User: The target is a DOMON domain-containing protein from Portibacter lacus, possibly just one domain of it. Its sequence is: MTILNTGVSYNNIISKNGMTVEWIFLDEKNIKFKVTSPEKGWVAIGLNTENELVGSNLIMAAVSDKQNLISDRYIVDFGDHQSVVSLGAESQVELISAVEGKKGTVVEFILKTKTLDEYHFNIARKQKFYLVMAYSREDDFSHHSAMRTSVEIIF
The binder is a 90-residue minibinder, and the first template is: DFDFEALLAAGPDGILAALKILGSPNVDFINPPATAEEAPQLQEAKQAYKVLRRAKKEGLLTPEMREKVEKEMNEFPNEEQREIVRQALQ

The two are predicted to dock like this:
Amino acid sequence: MTILNTGVSYNNIISKNGMTVEWIFLDEKNIKFKVTSPEKGWVAIGLNTENELVGSNLIMAAVSDKQNLISDRYIVDFGDHQSVVSLGAESQVELISAVEGKKGTVVEFILKTKTLDEYHFNIARKQKFYLVMAYSREDDFSHHSAMRTSVEIIF
Amino acid sequence: DFDFEALLAAGPDGILAALKILGSPNVDFINPPATAEEAPQLQEAKQAYKVLRRAKKEGLLTPEMREKVEKEMNEFPNEEQREIVRQALQ
């Protein structure tokens, strides 16, 4: 039974280690994500069709004193992720909202599901993916994570 | 300093040595080393990962060895280190 509400209803959810990721297809070309962490640092999700950290599309976001940040990245090696822009592609994410408070960080963004570059995956409904979930206590994207894990999901 | 091809050739002892390296604390596989001392630790972990990957590819994980791997992973300080081992051996 769907409870009536006044905003976007996310229809998929995964929670692990205090972090929550929710998503909904807005259409076949756009997925909206809501990422919730218990800390004030950066949040990140990674996407890969294989259970491998290297080769994942990594989307990182943070709330900072100066501005809200989002970065569409690719993990090129252990300990090494780079923006897709620095790799010669275009960012496929659009930040919708980001808030930070005593209870942690909540970020919403849209990711395009179809691209022609080698740093993103084409995403379809019912497709199996491996989702990296990570957050930190610091906003600097190079700062070590406080939590990271990978889970299998079905879009 | 590490010759991980020679470790792989050592069979089970090489696999166990790689597990001990991957079970060391303070390696972040997502982010770059925070200090100069962390850089060689990350490099060692990358080589240990390759040893496990190669061992899986070459069929060296007997049921007995898989039990030993599970026992070693249970002693790791963090779940993400266990996850890295599972990724290498999938």
What does the site look like, and how does this template sit on it?

Model: The site combines strands and loops. Target Trp42, Leu58, Ile75 and Ala134 give it a nonpolar floor, with Arg148 nearby. Around this lie a loop with Phe78 and Gly79, another running from Phe141 to Ser145 with three histidines, and a third with Asn51, Glu52 and Leu53. Lys16, Asp77 and Asp80 add charge.

In the model, the binder's loop from Asp28 to Pro32 lies across the histidine loop, Phe78 and Arg148. Its helix 3 places Leu42, Lys46 and Tyr49 against Phe78, with Lys46 also pairing with Asp77 and Arg53 with Glu52. Its helix 5 brings Glu80 to Arg148, Glu83 to Lys16 and Gln87 to Asn51. Everything here is computed: a structure prediction model supplies the poses, and its interface score, not a laboratory measurement, decides each outcome.

User: The first step joins two substitutions in the binder's loop, Ile30Met/Ala34His. How does the pair fare?

Model: It comes out far ahead in the prediction, so both substitutions enter the template. Ile30 touches target Leu53 and Arg148; Met30 instead reaches Trp42, Leu58 and Arg148. Ala34 makes only marginal contact with His144, whereas His34 hydrogen-bonds to the backbone of Ser142 and rests against His143. A longer, flexible nonpolar side chain plausibly suits the floor, but this step alone can't divide the credit.

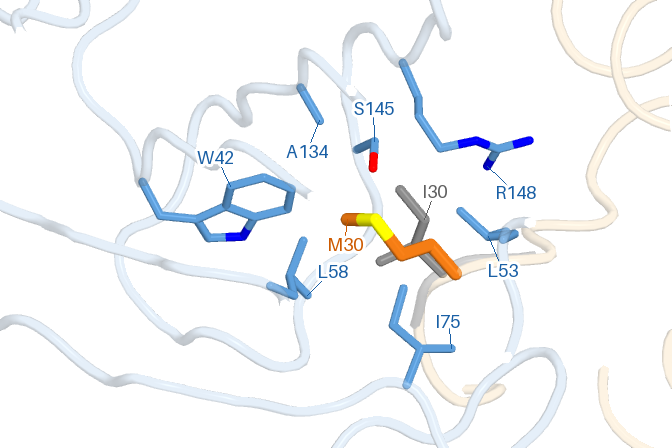
Ile30Met in close-up, with the old side chain gray, the new one orange, and target residues including Trp42, Leu58 and Arg148 blue. These views use one predicted model apiece and draw its polar contacts as dashes; the discussion ignores those that don't recur across predictions.

User: Next is Glu80Asn, on helix 5 and facing target Arg148. What does it do?

Model: It is predicted to destabilize the complex, and the template keeps Glu80. The glutamate lies against Arg148. Asn80 stays there too, and even gains hydrogen bonds with that residue's backbone, so contact isn't what is missing. The likelier loss is the negative charge that complements the arginine.

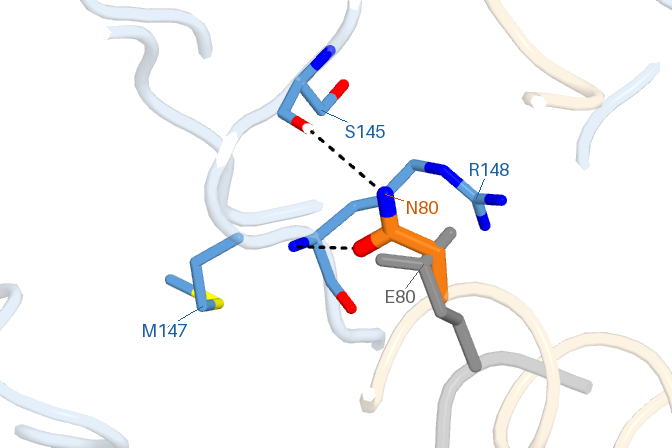
Glu80Asn beside target Ser145, Met147 and Arg148.

User: What about Asn31Ser/Leu42Trp, one substitution in the loop and one on helix 3?

Model: The pair is far inferior by the score, and the template stands. Asn31 hydrogen-bonds to target His81 and Ser145 and lies against His143 and His144, while Leu42 covers Phe78. With both changed, the model finds no placement it trusts, so there are no new contacts to interpret. Serine is shorter than asparagine and tryptophan much bulkier than leucine; either change could be responsible.

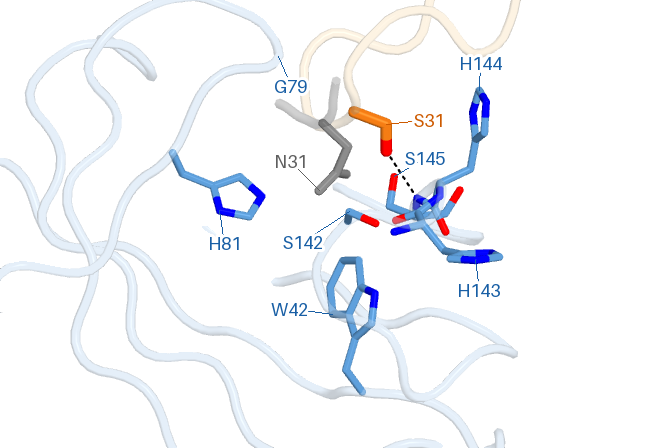
Asn31Ser near target His81, His143, His144 and Ser145.

User: And Leu42Gly/Gln87Asn, which pairs the same helix 3 position with one on helix 5?

Model: This pair is predicted to destabilize the complex severely, so neither substitution is kept. Leu42 sits on Phe78, and Gln87 both touches and hydrogen-bonds to Asn51. Glycine removes the leucine's side chain altogether, and asparagine is a shorter amide than glutamine. The binder's position becomes uncertain in the model, and the two effects can't be separated.

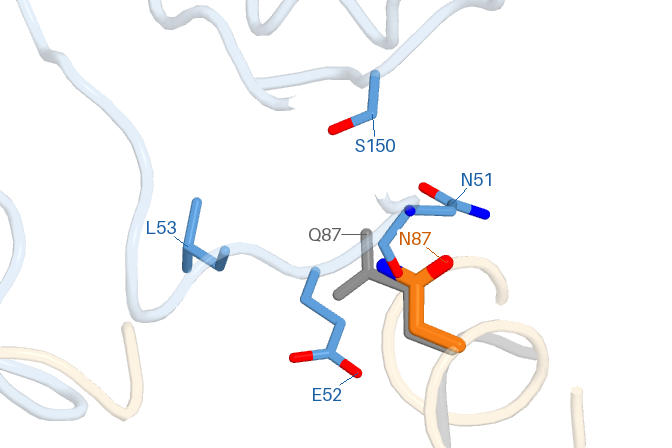
Gln87Asn laid onto the template's pose, near target Asn51, Glu52 and Leu53.

User: Pro32His changes the loop where it meets target Gly79 and Ser142. What is the result?

Model: It falls far behind in the prediction, and Pro32 remains. Proline rests on Gly79 and Ser142. His32 gives up that packing for a backbone-to-backbone hydrogen bond with Gly79, and Asn31 gains a bond to the backbone of His143. The added hydrogen bonds evidently don't compensate; losing the compact nonpolar contact is a possible reason.

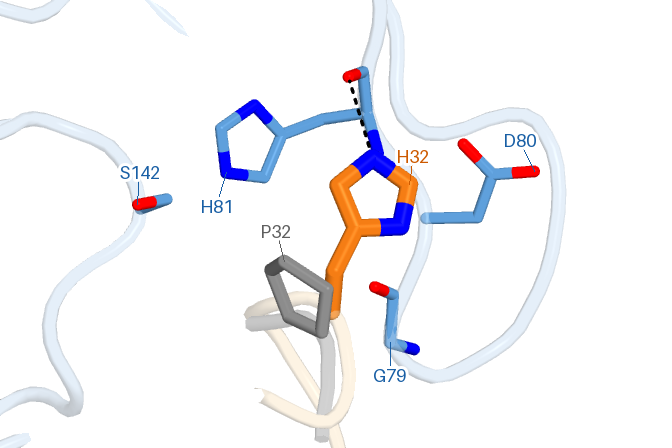
Pro32His with target Gly79, Asp80, His81 and Ser142.

User: The same position comes up again in Pro32Thr/His34Ala. How does that pair rank?

Model: It comes out behind, though not by the widest margin, and the template is unchanged. Thr32 hydrogen-bonds to Gly79 through both backbone and side chain, but no longer packs as proline does. Ala34 loses histidine's contacts with Ser142 and His143 and finds no lasting ones. Asp28 also drops its hydrogen bond to His144. The pair leaves open which substitution costs more.

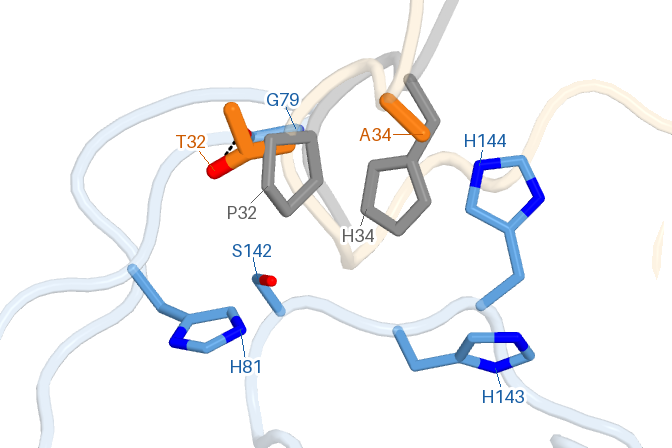
Pro32Thr/His34Ala with target Gly79, Ser142, His143 and His144.

User: Then take His34Ala by itself. What happens?

Model: It makes practically no difference to the score, so the template keeps His34. Alanine loses the contacts with Ser142 and His143 but touches His144, and neighbouring hydrogen bonds rearrange: Asp28 turns from His144 to Ser145, while Pro32's backbone bonds to His144. Histidine thus seems optional here. That suggests Met30 brought most of the first step's gain, and that Thr32 accounts for most of the previous step's loss.

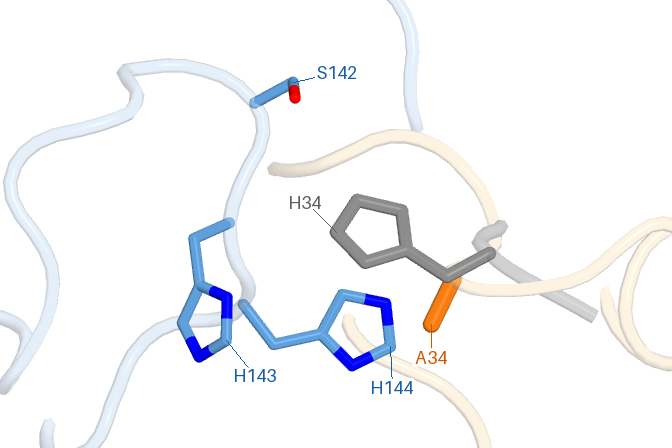
His34Ala with target Ser142, His143 and His144.

User: Asp28Ile is at the start of the contact loop, by target His144 and Ser145. What does it do?

Model: It is far inferior by the score, and Asp28 stays. The aspartate hydrogen-bonds to His144 and to the backbone of Ser145. Isoleucine has a nonpolar side chain that can't form either bond, which probably explains the drop. The model no longer places the binder with confidence.

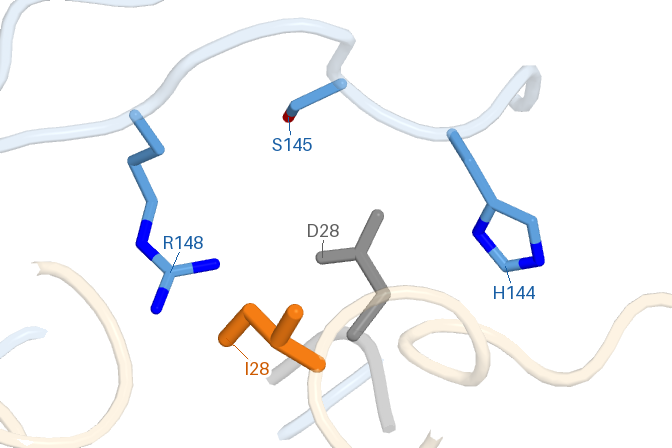
Asp28Ile laid onto the template's pose, near target His144, Ser145 and Arg148.

User: How does Phe29Lys behave, in the same loop next to target Phe78?

Model: It is predicted to destabilize the complex strongly, so Phe29 is retained. Phenylalanine packs on Phe78 while its backbone bonds to that of Gly79. Lys29 keeps neither contact, and the whole binder shifts to a different pose. Replacing an aromatic ring with a charged, flexible chain is a poor exchange beside Phe78, as far as one can infer.

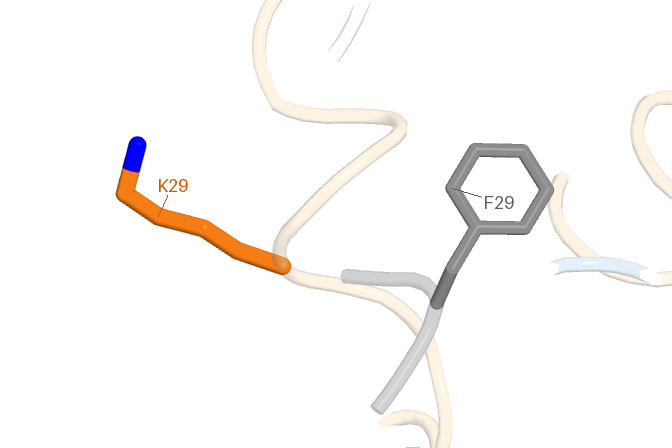
Phe29Lys, with the old binder laid onto the new pose; no target residue is close enough to be drawn.

User: What of Pro32Asn/His34Trp, two loop substitutions together?

Model: The pair lands far behind in the prediction, leaving the template as it was. Pro32's packing on Gly79 and Ser142 and His34's contacts with Ser142 and His143 are replaced by nothing the model can place reliably. Asparagine is polar where proline is not, and tryptophan is much larger than histidine, but the result doesn't say which matters more.

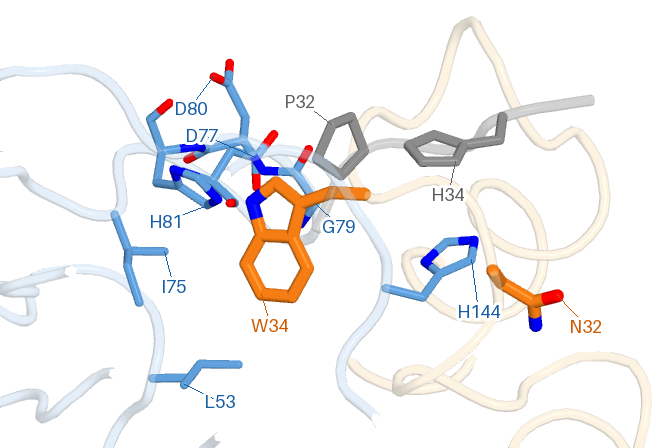
Pro32Asn/His34Trp laid onto the template's pose, near target Gly79, Asp80, His81 and His144.

User: Pro32Ser puts a small polar residue at that position, with nothing else changed. Where does it rank?

Model: It is inferior by the score, and proline stays. Ser32 forms the backbone bond with Gly79 but loses the packing on Gly79 and Ser142. Further along, Asp28 and Glu38 both lose their hydrogen bonds to His144. As with histidine at this position, an extra backbone bond doesn't make up for proline's nonpolar contact.

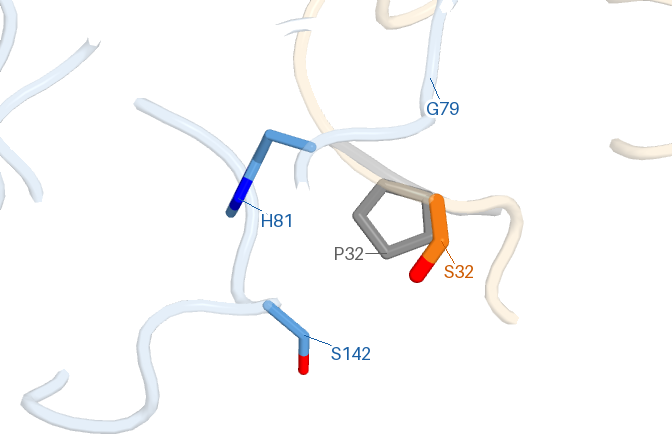
Pro32Ser with target Gly79, His81 and Ser142.

User: Phe29Tyr keeps an aromatic ring next to target Phe78. What is its outcome?

Model: It is predicted to stabilize the complex, and Tyr29 joins the template. The residue's own contacts stay the same: packing on Phe78 and the backbone bond with Gly79. The differences appear elsewhere, as Met30 reaches Ala134, Lys46 packs on Asp77 and Tyr49 hydrogen-bonds to Glu52. The ring is preserved, but no listed contact shows what the added hydroxyl does, so the cause of the gain remains open.

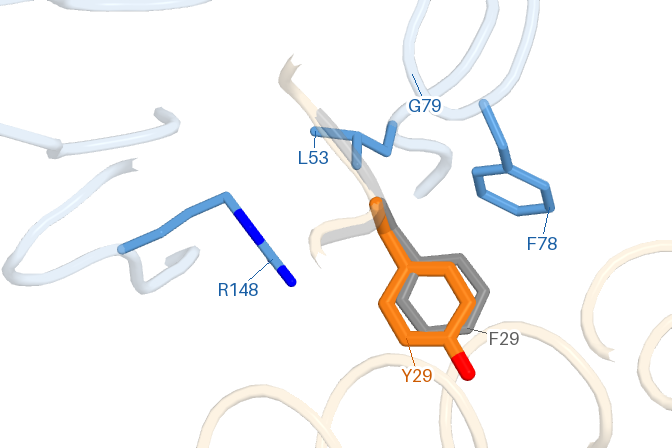
Phe29Tyr with target Leu53, Phe78, Gly79 and Arg148.

User: From that template, what does Tyr29Glu do?

Model: It comes out far behind, and Tyr29 is kept. Glutamate has no ring to lay on Phe78 and brings a negative charge instead. The model loses its confident placement of the binder. Together with the lysine result, this suggests that position 29 needs an aromatic residue and that a charge of either sign is unwelcome.

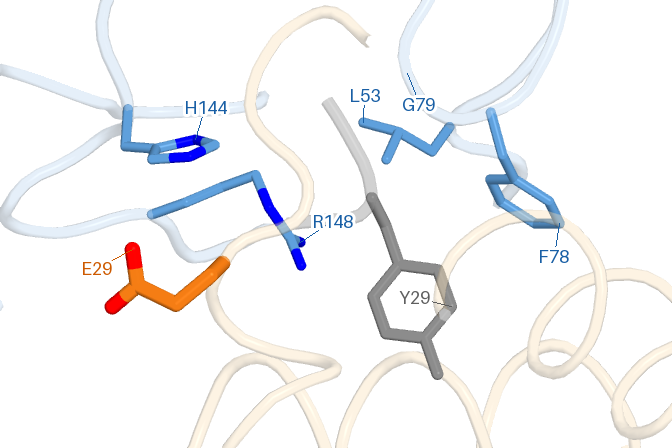
Tyr29Glu laid onto the template's pose, near target Phe78, Gly79 and Arg148.

User: Glu80Gln returns to helix 5, opposite target Arg148. How does it do?

Model: It is predicted to destabilize the complex, so Glu80 stays. In this template the glutamate only grazes Arg148, and Gln80 actually packs on it more. Still, glutamine is neutral, and the loss matches that seen with asparagine, which again points to the negative charge. Asp28's bond to His144 and Gln87's to the backbone of Leu53 also disappear.

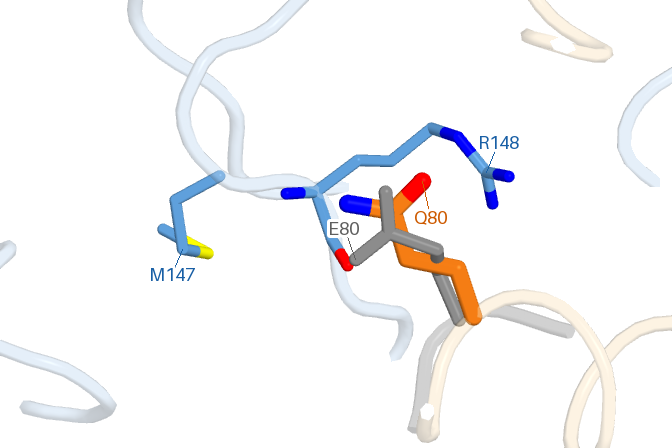
Glu80Gln with target Met147 and Arg148.

User: And Tyr29Phe/Gln87Lys, one substitution in the loop and one on helix 5?

Model: The pair is far inferior by the score, and neither is adopted. Phe29 was part of an earlier template with a well-defined pose, so it alone seems unlikely to explain so large a drop. Suspicion falls on Lys87, which puts a positive charge where neutral Gln87 touches Asn51 and bonds to the backbone of Leu53. Without Gln87Lys tested alone, that remains an inference.

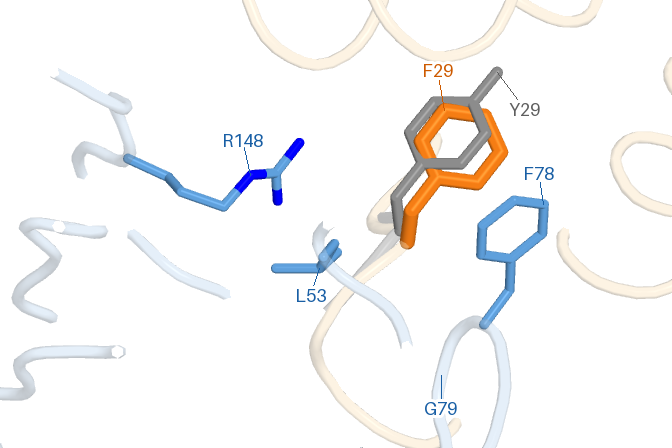
Tyr29Phe with target Leu53, Phe78, Gly79 and Arg148.

User: Met30Asp changes the residue over the nonpolar floor. What follows?

Model: It is predicted to destabilize the complex greatly, and Met30 remains. Methionine touches Trp42, Leu58, Ala134 and Arg148. Aspartate is short and charged, a likely mismatch for the three nonpolar partners; the nearby arginine evidently doesn't rescue it. No dependable pose emerges.

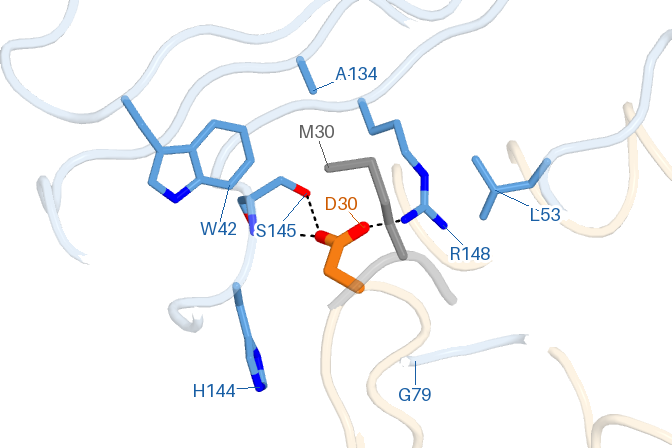
Met30Asp near target Trp42, Ala134 and Arg148.

User: Finally, Asp28Leu. What does the prediction say?

Model: It falls far behind, and Asp28 stays. Like isoleucine, leucine can't replace the aspartate's hydrogen bonds to His144 and the backbone of Ser145, and the binder's placement again becomes unreliable.

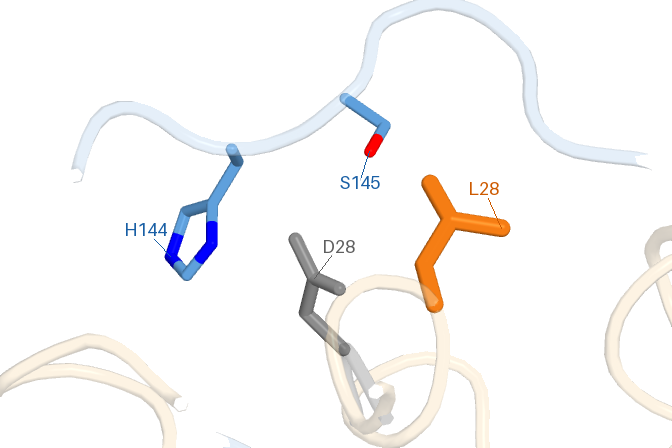
Asp28Leu laid onto the template's pose, near target His144 and Ser145.

User: Which design is best overall, then, and what should a reader take from it?

Model: The best is the starting design with Phe29Tyr, Ile30Met and Ala34His, which is far superior to the start by the score. Its sequence is: DFDFEALLAAGPDGILAALKILGSPNVDYMNPPHTAEEAPQLQEAKQAYKVLRRAKKEGLLTPEMREKVEKEMNEFPNEEQREIVRQALQ

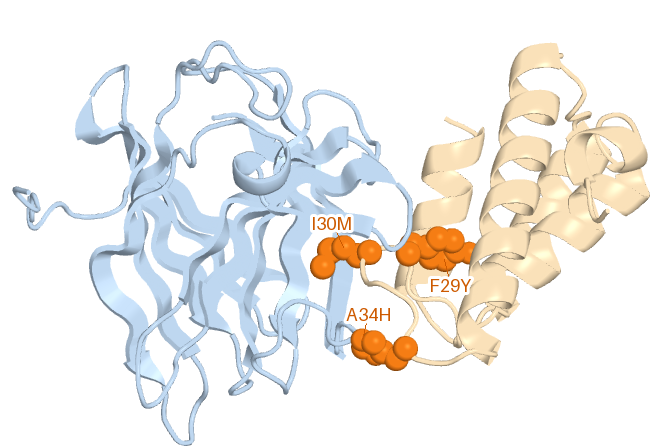
The whole complex, target pale blue and binder pale orange, with the side chains that differ from the start as orange spheres.

User: So what does this target want from a binder?

Model: The predictions favor a loop that is polar at its edge and nonpolar at its centre. Position 28 calls for an aspartate to bond with His144 and Ser145; the nonpolar replacements tried there fail. Position 29 wants an aromatic ring on Phe78, tyrosine ahead of phenylalanine, and no charge. Position 30 wants a long nonpolar side chain over Trp42, Leu58 and Ala134, with methionine apparently better than isoleucine and aspartate to be avoided. Position 32 favors proline: serine and histidine each lose ground alone, and threonine and asparagine do so in pairs. Position 34 is tolerant, with histidine and alanine about equal.

On the helices, a negative charge at position 80 is favored near Arg148, even when contact is slight. Leu42 on Phe78, Asn31 by the histidines and Gln87 by Asn51 look worth keeping, though their replacements were tried only in combination. Lys46 with Asp77, Arg53 with Glu52 and Glu83 with Lys16 are modelled as charge pairs; no step tests them, so keeping them is a sensible default rather than a demonstrated need. Above all, a new hydrogen bond is not a gain in itself: at positions 32 and 80, substitutions that add one still rank lower. Whether any of these designs actually binds remains unknown.